Target, a GxxExxY protein from the Patescibacteria group: MKEEKIIYKDLSYKTVGLCFEAHDKLGRFCKEKQYCDLLAILFAREGIRFEREKNLSILLGENKIGGNRVDFVIDGKILLDAKAKNFITRKDYRQMKRYLNATGFKLCLLINFRDVSLRPKRILNAMGKEI

Starting binder, a helical minibinder of 94 residues: NIKKVIKMLEEFLDALDDDDSIDEDDVADMLQKLLDAIDDIDVDEEVEELADELKEIAQEYNEDEDETEEVFKKFKKKLKKVLKKLLKVLKKQQ

Predicted structure:
Amino acid sequence: MKEEKIIYKDLSYKTVGLCFEAHDKLGRFCKEKQYCDLLAILFAREGIRFEREKNLSILLGENKIGGNRVDFVIDGKILLDAKAKNFITRKDYRQMKRYLNATGFKLCLLINFRDVSLRPKRILNAMGKEI
Amino acid sequence: NIKKVIKMLEEFLDALDDDDSIDEDDVADMLQKLLDAIDDIDVDEEVEELADELKEIAQEYNEDEDETEEVFKKFKKKLKKVLKKLLKVLKKQQ
């Protein structure tokens, strides 16, 4: 036994469940945008607040560092990024960790829809802050 | 086409052979491009099985928390073995 604390447990599980539903409906050979389009419909169906294609800016004084975009921000709490490629890379993991650190979010879900069976990756920011 | 895939394979193998400096991002990018190119051509079951083996090797490496050079060298060695088989099979279909 080790009971792991799962931050945003209910929201995270519901979000992952909708990802499985999107995967079941579209199969594994669609484009990223198609999965994201269906996910947006599913989030709205379930009454889950979300922002899509969110620019994550880093403030350095009065300047903004752009070029950091995540597919979804779920209920202002969870970052979600969808992939549709042969495999998730260590670079993908590091990018999500960078986003968490830069923004203060505590959790990212990284999901590759080309997998035969979805294996959602939970990436935690130990220094993250709740908003 | 198949000739372009063969050229990509040869360049990838050369990079793996010569390289004390090819990094994990370069290997991942080259492998993704190769696998995408294979998906774009009509291939037989043997090529598909080798492509699946490459994906499994990559998935195992990218999910391994051990970031030592020993793990990366082992990963490159495993890739190289399967890439050589793939090159041989594709040349037979040329």

The site centers on a target loop running from K85 to T89 and the helix after it, which carries R90, K91, Y93, R94 and K97. Target R28, R114, R119 and K121 add to a strongly basic surface. The binder meets it with helices 2 and 3 and the following loop, placing nonpolar side chains against target F87 and acidic ones against the arginines and lysines. All structures and binding effects described here are computed, and none have been measured.

Each mutant is made from, and compared with, the best design so far, called the parent sequence. Residues belong to the binder unless marked as the target's.

## Mutant 1: Q32T/D36Y

In helix 2, Q32 hydrogen-bonds to target N86 and to the backbone of target N86 and F87, while lying against the F87 side chain. D36 also bonds to target N86 and forms a salt bridge with target R114. Q32T/D36Y is predicted to hurt binding badly.

The mutant has no reliable bound pose. The likely cost is the polar network around target N86, though the two edits cannot be separated here.

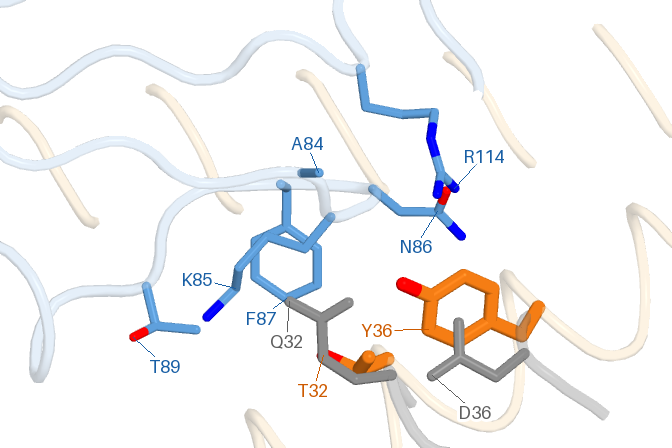
Q32T/D36Y near target N86, F87 and R114, with old side chains in gray, new ones in orange and target residues in blue. In every panel, a dashed line is a polar contact in that particular model; the text counts only contacts that most of the models share.

## Mutant 2: E24Q/L35Y

E24 forms a salt bridge with target R94, and L35, further along helix 2, rests on target N86 and F87. The binder bearing E24Q/L35Y is predicted to stick far worse than the parent sequence.

Q24 only grazes target R90 and R94. Y35 keeps the leucine's partners, but D36 loses its bridge to target R114 and K55 comes off target N86. Either the lost charge or crowding by the larger ring could be responsible.

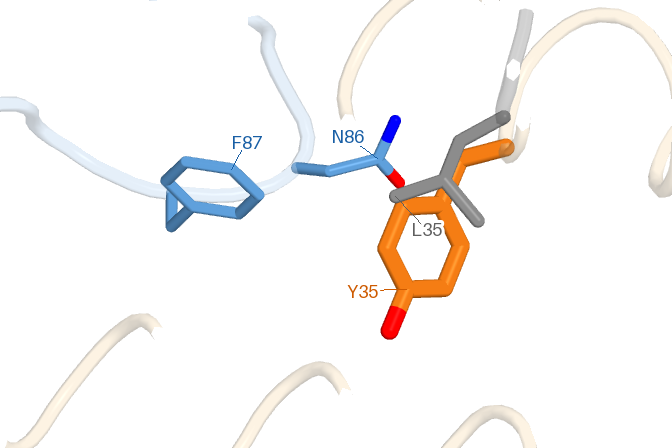
L35Y beside target N86 and F87.

## Mutant 3: E63G

E63, at the end of helix 3, pairs with target R119 and K121. When E63G is introduced into the parent sequence, predicted binding declines sharply.

No dependable complex emerges. Glycine removes the carboxylate behind both salt bridges and may also loosen the end of the helix.

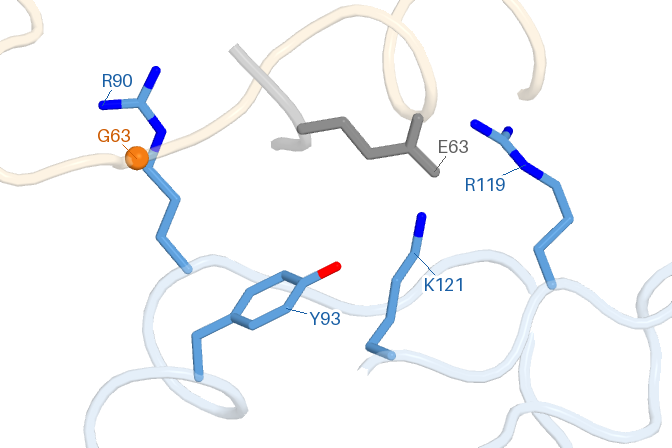
E63G laid onto the parent's pose, with target Y93, R119 and K121.

## Mutant 4: E63P

E63P puts proline in place of the same glutamate that bridges to target R119 and K121. With this edit, modelling suggests the binder may well bind far less avidly.

Again the binder cannot be placed with confidence. Glycine frees the backbone and proline restricts it, so their shared loss of the acidic group is the simplest explanation, although both are also poor helix formers.

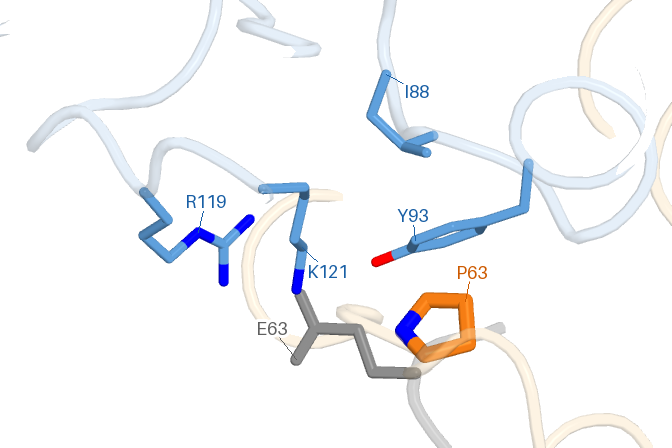
E63P with target I88, Y93, R119 and K121.

## Mutant 5: A58L/Y61M

In helix 3, A58 sits against target F87, while Y61 lies along target R90 and hydrogen-bonds to it through its own backbone. With A58L/Y61M, the binder is expected to bind much less tightly.

There is no trustworthy pose to inspect. Leucine may be too large for the space beside target F87, and methionine may support target R90 less well than a flat ring does.

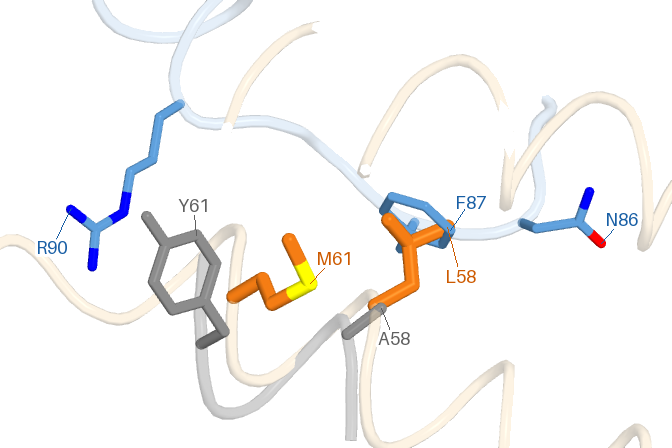
A58L/Y61M laid onto the parent's pose, with target N86, F87 and R90.

## Mutant 6: Q32A

Q32A removes the amide that bonds to target N86 and the target loop's backbone. In the computed comparison, this hurts binding.

A32 still touches target F87 but makes none of those hydrogen bonds, and D25 loses its bridge to target R94. New bonds from Q59 to target R119 and from N62 to the backbone of target I88 apparently do not compensate. Nonpolar contact alone seems insufficient at position 32.

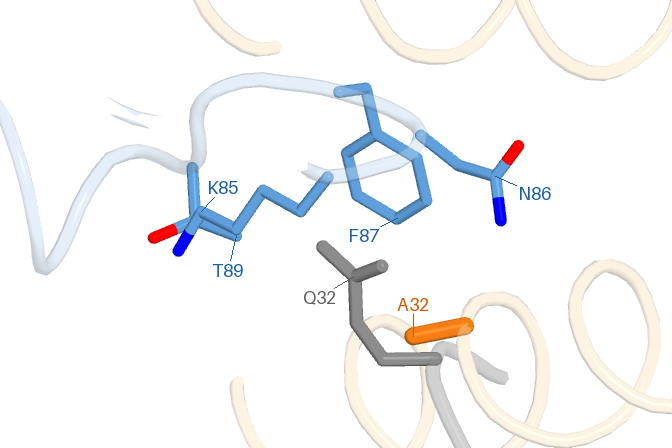
Q32A beside target K85, N86, F87 and T89.

## Mutant 7: L31M/A58L

L31 and A58 meet target F87 from helices 2 and 3, respectively. The binder bearing L31M/A58L is predicted to hold the target less well than the parent sequence.

Both new side chains still reach target F87, but the D25 bridge to target R94 and the K55 contact with target N86 disappear. Extra bulk around the ring may shift the whole binder. That would fit both mutants containing A58L, though neither isolates it.

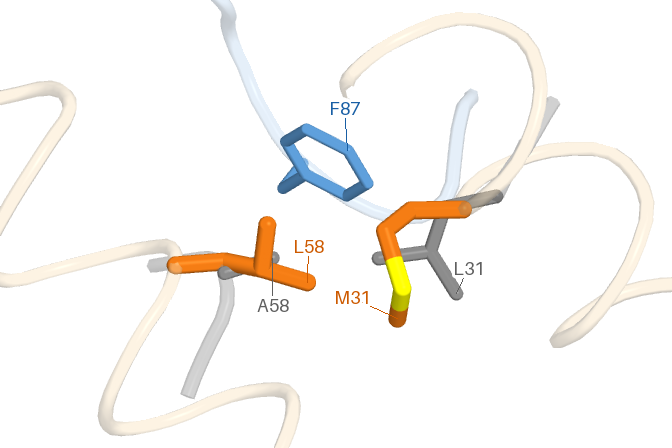
L31M/A58L around target F87.

## Mutant 8: E63D/D64S

E63 bridges to target R119 and K121, and D64, in the adjoining loop, bonds to target R90 through its own backbone. When E63D/D64S is introduced, predicted binding improves, and this becomes the parent sequence.

D63 keeps the bridge to target K121, gives up target R119 and gains a hydrogen bond to target Y93. S64 preserves the backbone bond. A28 and Q59 now settle against target F87, and Q59 bonds to the backbone of target I88. A shorter acid may let the helices seat more closely, but the serine could contribute too.

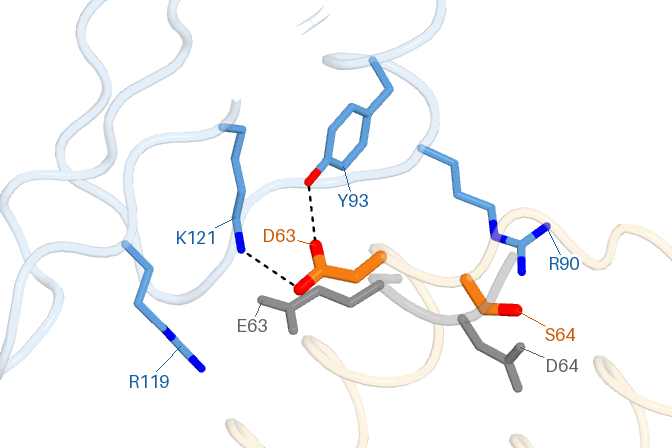
E63D/D64S with target R90, Y93, R119 and K121.

## Mutant 9: Q59D/N62D

In helix 3, Q59 touches target F87 and bonds to the backbone of target I88. N62 lies along target F87 through R90 and bonds to the backbone of the latter. With Q59D/N62D, the prediction is that the binder may well bind far less avidly.

No convincing pose is found. Although the target is basic, these positions face its backbone and an aromatic ring, where carboxylates would probably lose water without gaining a good charge partner.

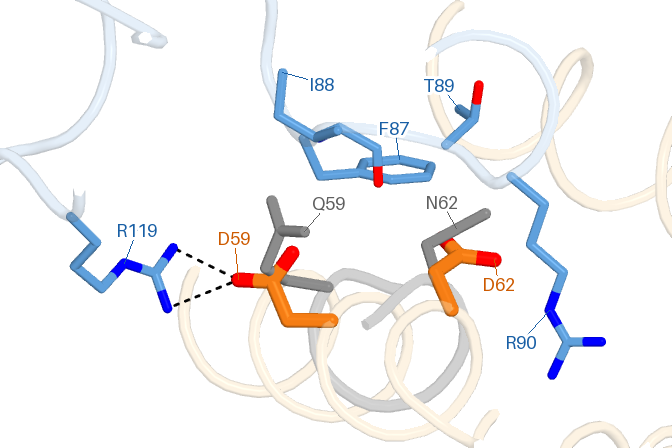
Q59D/N62D near target F87, I88, T89 and R90.

## Mutant 10: E45A/K92R

Neither E45 in helix 3 nor K92 in helix 4 makes lasting contact with the target. With E45A/K92R, the binder is expected to bind about as tightly, and the edits are not kept.

The new residues also stay clear of the target, which probably explains the lack of effect.

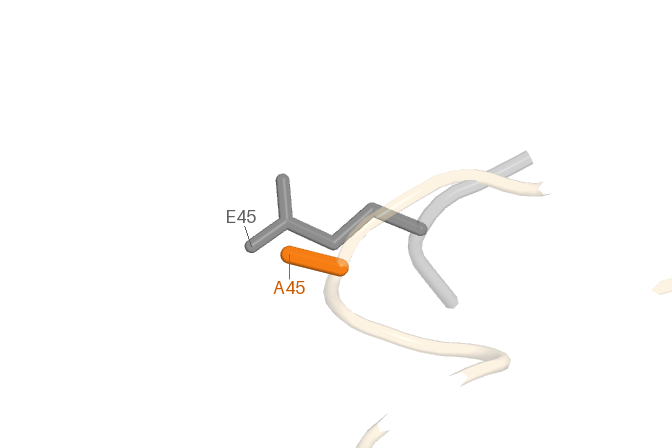
E45A, with no target residue close enough to draw.

## Mutant 11: K55T

K55 in helix 3 holds a positive charge near target R28. In the modelling, K55T neither helps nor hurts binding appreciably, so the parent sequence keeps lysine.

T55 just brushes target N86. Perhaps the repulsion is weak to begin with, or relieving it is offset by the shorter side chain's limited reach.

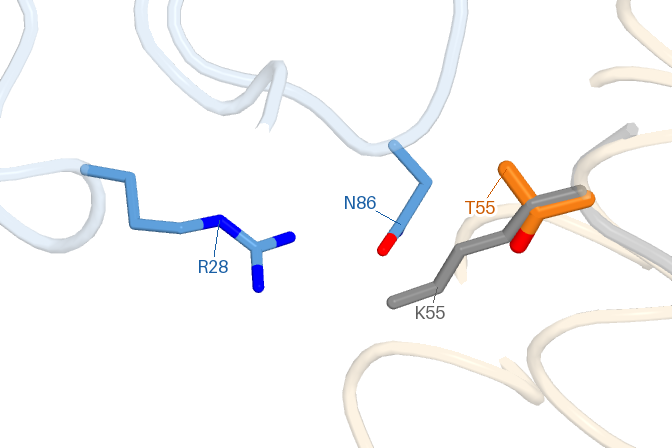
K55T near target R28 and N86.

## Mutant 12: Q32T

In the current parent sequence, Q32 lies against target K85 and F87 and retains its hydrogen bonds to target N86 and the loop backbone. The binder bearing Q32T alone is predicted to stick worse.

T32 hardly reaches target F87, A28 and N62 come off that ring, and D36 loses target R114. New contacts form from E24 to target R90, A28 to target T89 and D39 to target N86. Even so, threonine seems too short to stand in for glutamine.

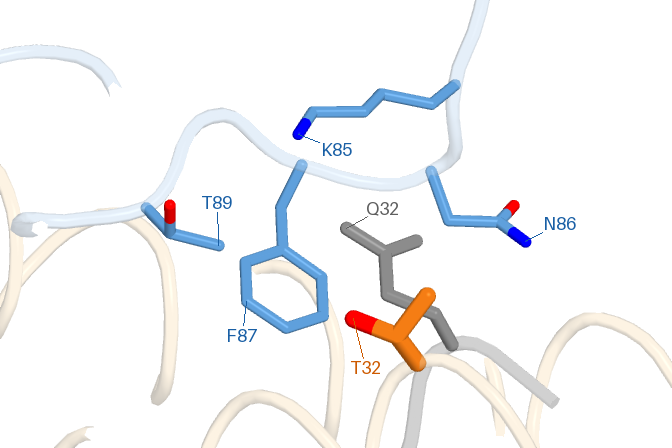
Q32T beside target K85, N86, F87 and T89.

## Mutant 13: Q32N

Q32N keeps the amide that bonds to target N86 and the loop backbone but shortens its tether by one methylene. By prediction, this binder may well bind less avidly.

N32 still bonds to target N86 and touches target F87, and E24 gains a bridge to target R90, but the bonds to the loop backbone are gone. Alanine, threonine and asparagine all lose them, suggesting that this position needs both the amide and glutamine's length.

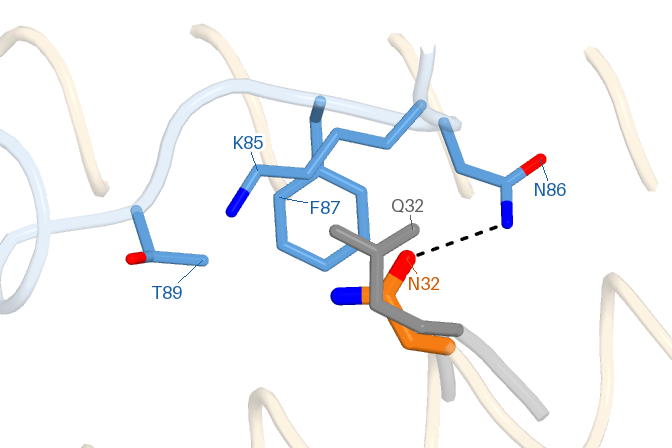
Q32N beside target K85, N86, F87 and T89.

## Mutant 14: F12L

F12 sits in helix 1 and has no persistent contact with the target. With F12L, the binder is expected to bind more tightly, and the edit joins E63D/D64S in the parent sequence.

L12 does not engage the target either. Elsewhere, E24 gains a bridge to target R90 and Q59 rests against target I88. A small change in the packing between the binder's helices is plausible, but no direct contact explains the gain.

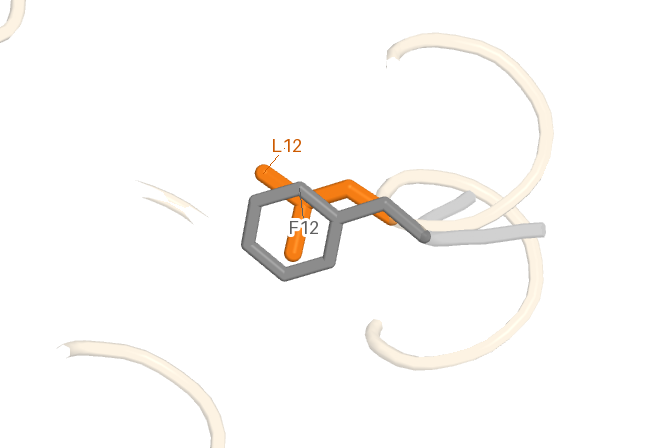
F12L, with no target residue close enough to draw.

## Mutant 15: L35Y/E65Q

L35 rests on target N86 and F87, while E65, in the loop after helix 3, only skims target K97. When L35Y/E65Q is introduced, predicted binding declines steeply.

Y35 keeps the same neighbors, and Q65 meets target Y93 and bonds to target K97. S64 gains a bond to target R90. However, A28 and N62 leave target F87, and N62 trades its bond to the backbone of target R90 for one to that of target I88. Both mutants containing L35Y fare very poorly, so tyrosine may be wedging the interface out of position, though it is never tested alone.

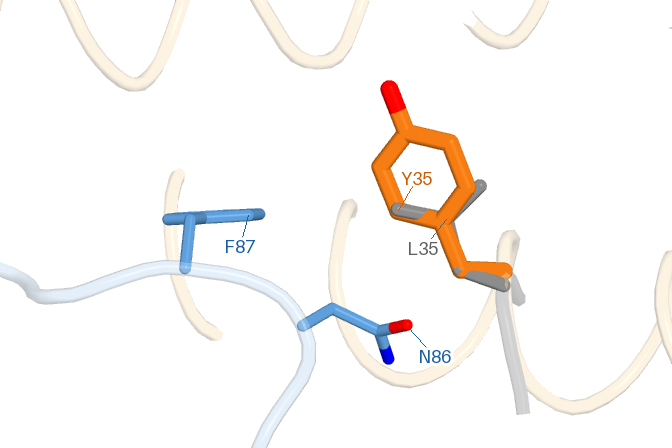
L35Y against target N86 and F87.

## Mutant 16: D40A

D40 lies in helix 2, with no stable partner on the target. D40A is computed to make little difference to binding and is not carried forward.

A40 has no partner either, so this charge appears dispensable.

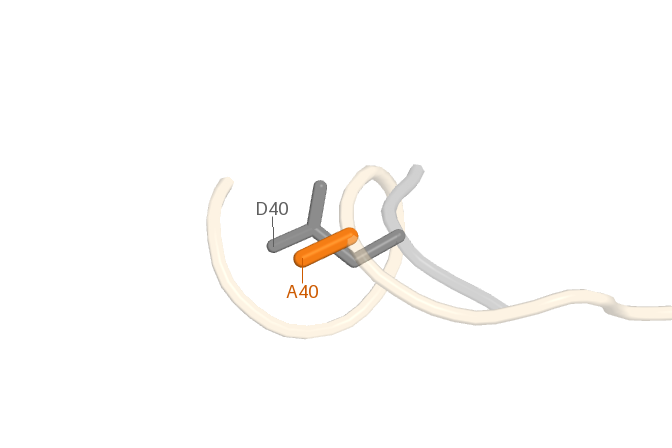
D40A, with no target residue close enough to draw.

## Mutant 17: D36L/Y61Q

D36 bonds to target N86 and bridges to target R114, while Y61 holds target R90 with both its side chain and its backbone. The binder bearing D36L/Y61Q is predicted to stick worse than the parent sequence.

L36 makes only glancing contact with the aspartate's partners, and Q61 keeps just the backbone bond. Links from Q32 to the side chain of target N86, E24 to target R94 and D66 to target R90 also go. D25 and D29 pick up target K91, and D39 bonds to target N86, apparently without making up the loss. Either edit could be responsible.

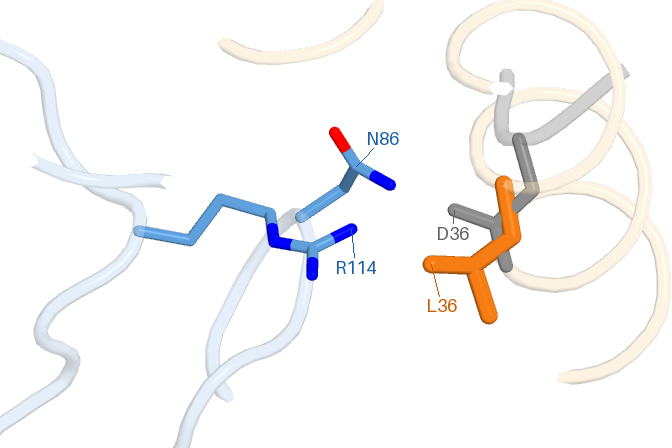
D36L near target N86 and R114.

## The resulting design and what the target favors

The best design is the one from mutant 14, carrying F12L/E63D/D64S. It has a confidently modelled interface and is predicted to bind far better than the starting binder.

Final sequence: NIKKVIKMLEELLDALDDDDSIDEDDVADMLQKLLDAIDDIDVDEEVEELADELKEIAQEYNDSEDETEEVFKKFKKKLKKVLKKLLKVLKKQQ

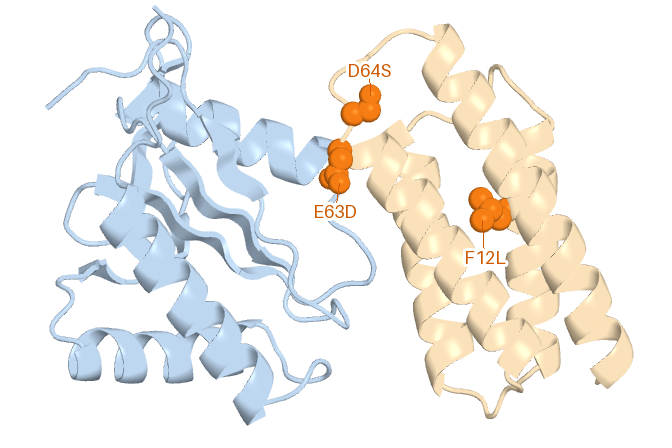
The final complex, with the target in pale blue, the binder in pale orange and the side chains changed by F12L/E63D/D64S as orange spheres.

The predictions favor a close fit around target F87, formed by small or aliphatic side chains at A28, L31, L35 and A58. Beside them, they favor neutral amides at Q32, Q59 and N62 that hydrogen-bond to the target's backbone. The evidence is clearest for Q32, where every shorter replacement tried lowers predicted binding.

Around that center, they favor acids with specific partners: E24 and D25 at target R94, D36 at target R114, E56 at target R119, and D63 at target K121 and Y93. Target R90 is held by E24, the Y61 side chain and the binder's backbone at positions 61, 64 and 66. Away from the interface, leucine is preferred to phenylalanine at position 12, while the other edits without target contacts make little difference.

The predictions argue against shortening Q32 or placing glycine or proline at 63. On the less certain evidence of paired edits, they also argue against enlarging L35 or A58, replacing D36 or Y61, and turning the amides at 59 and 62 into acids, however positive the surrounding target surface is.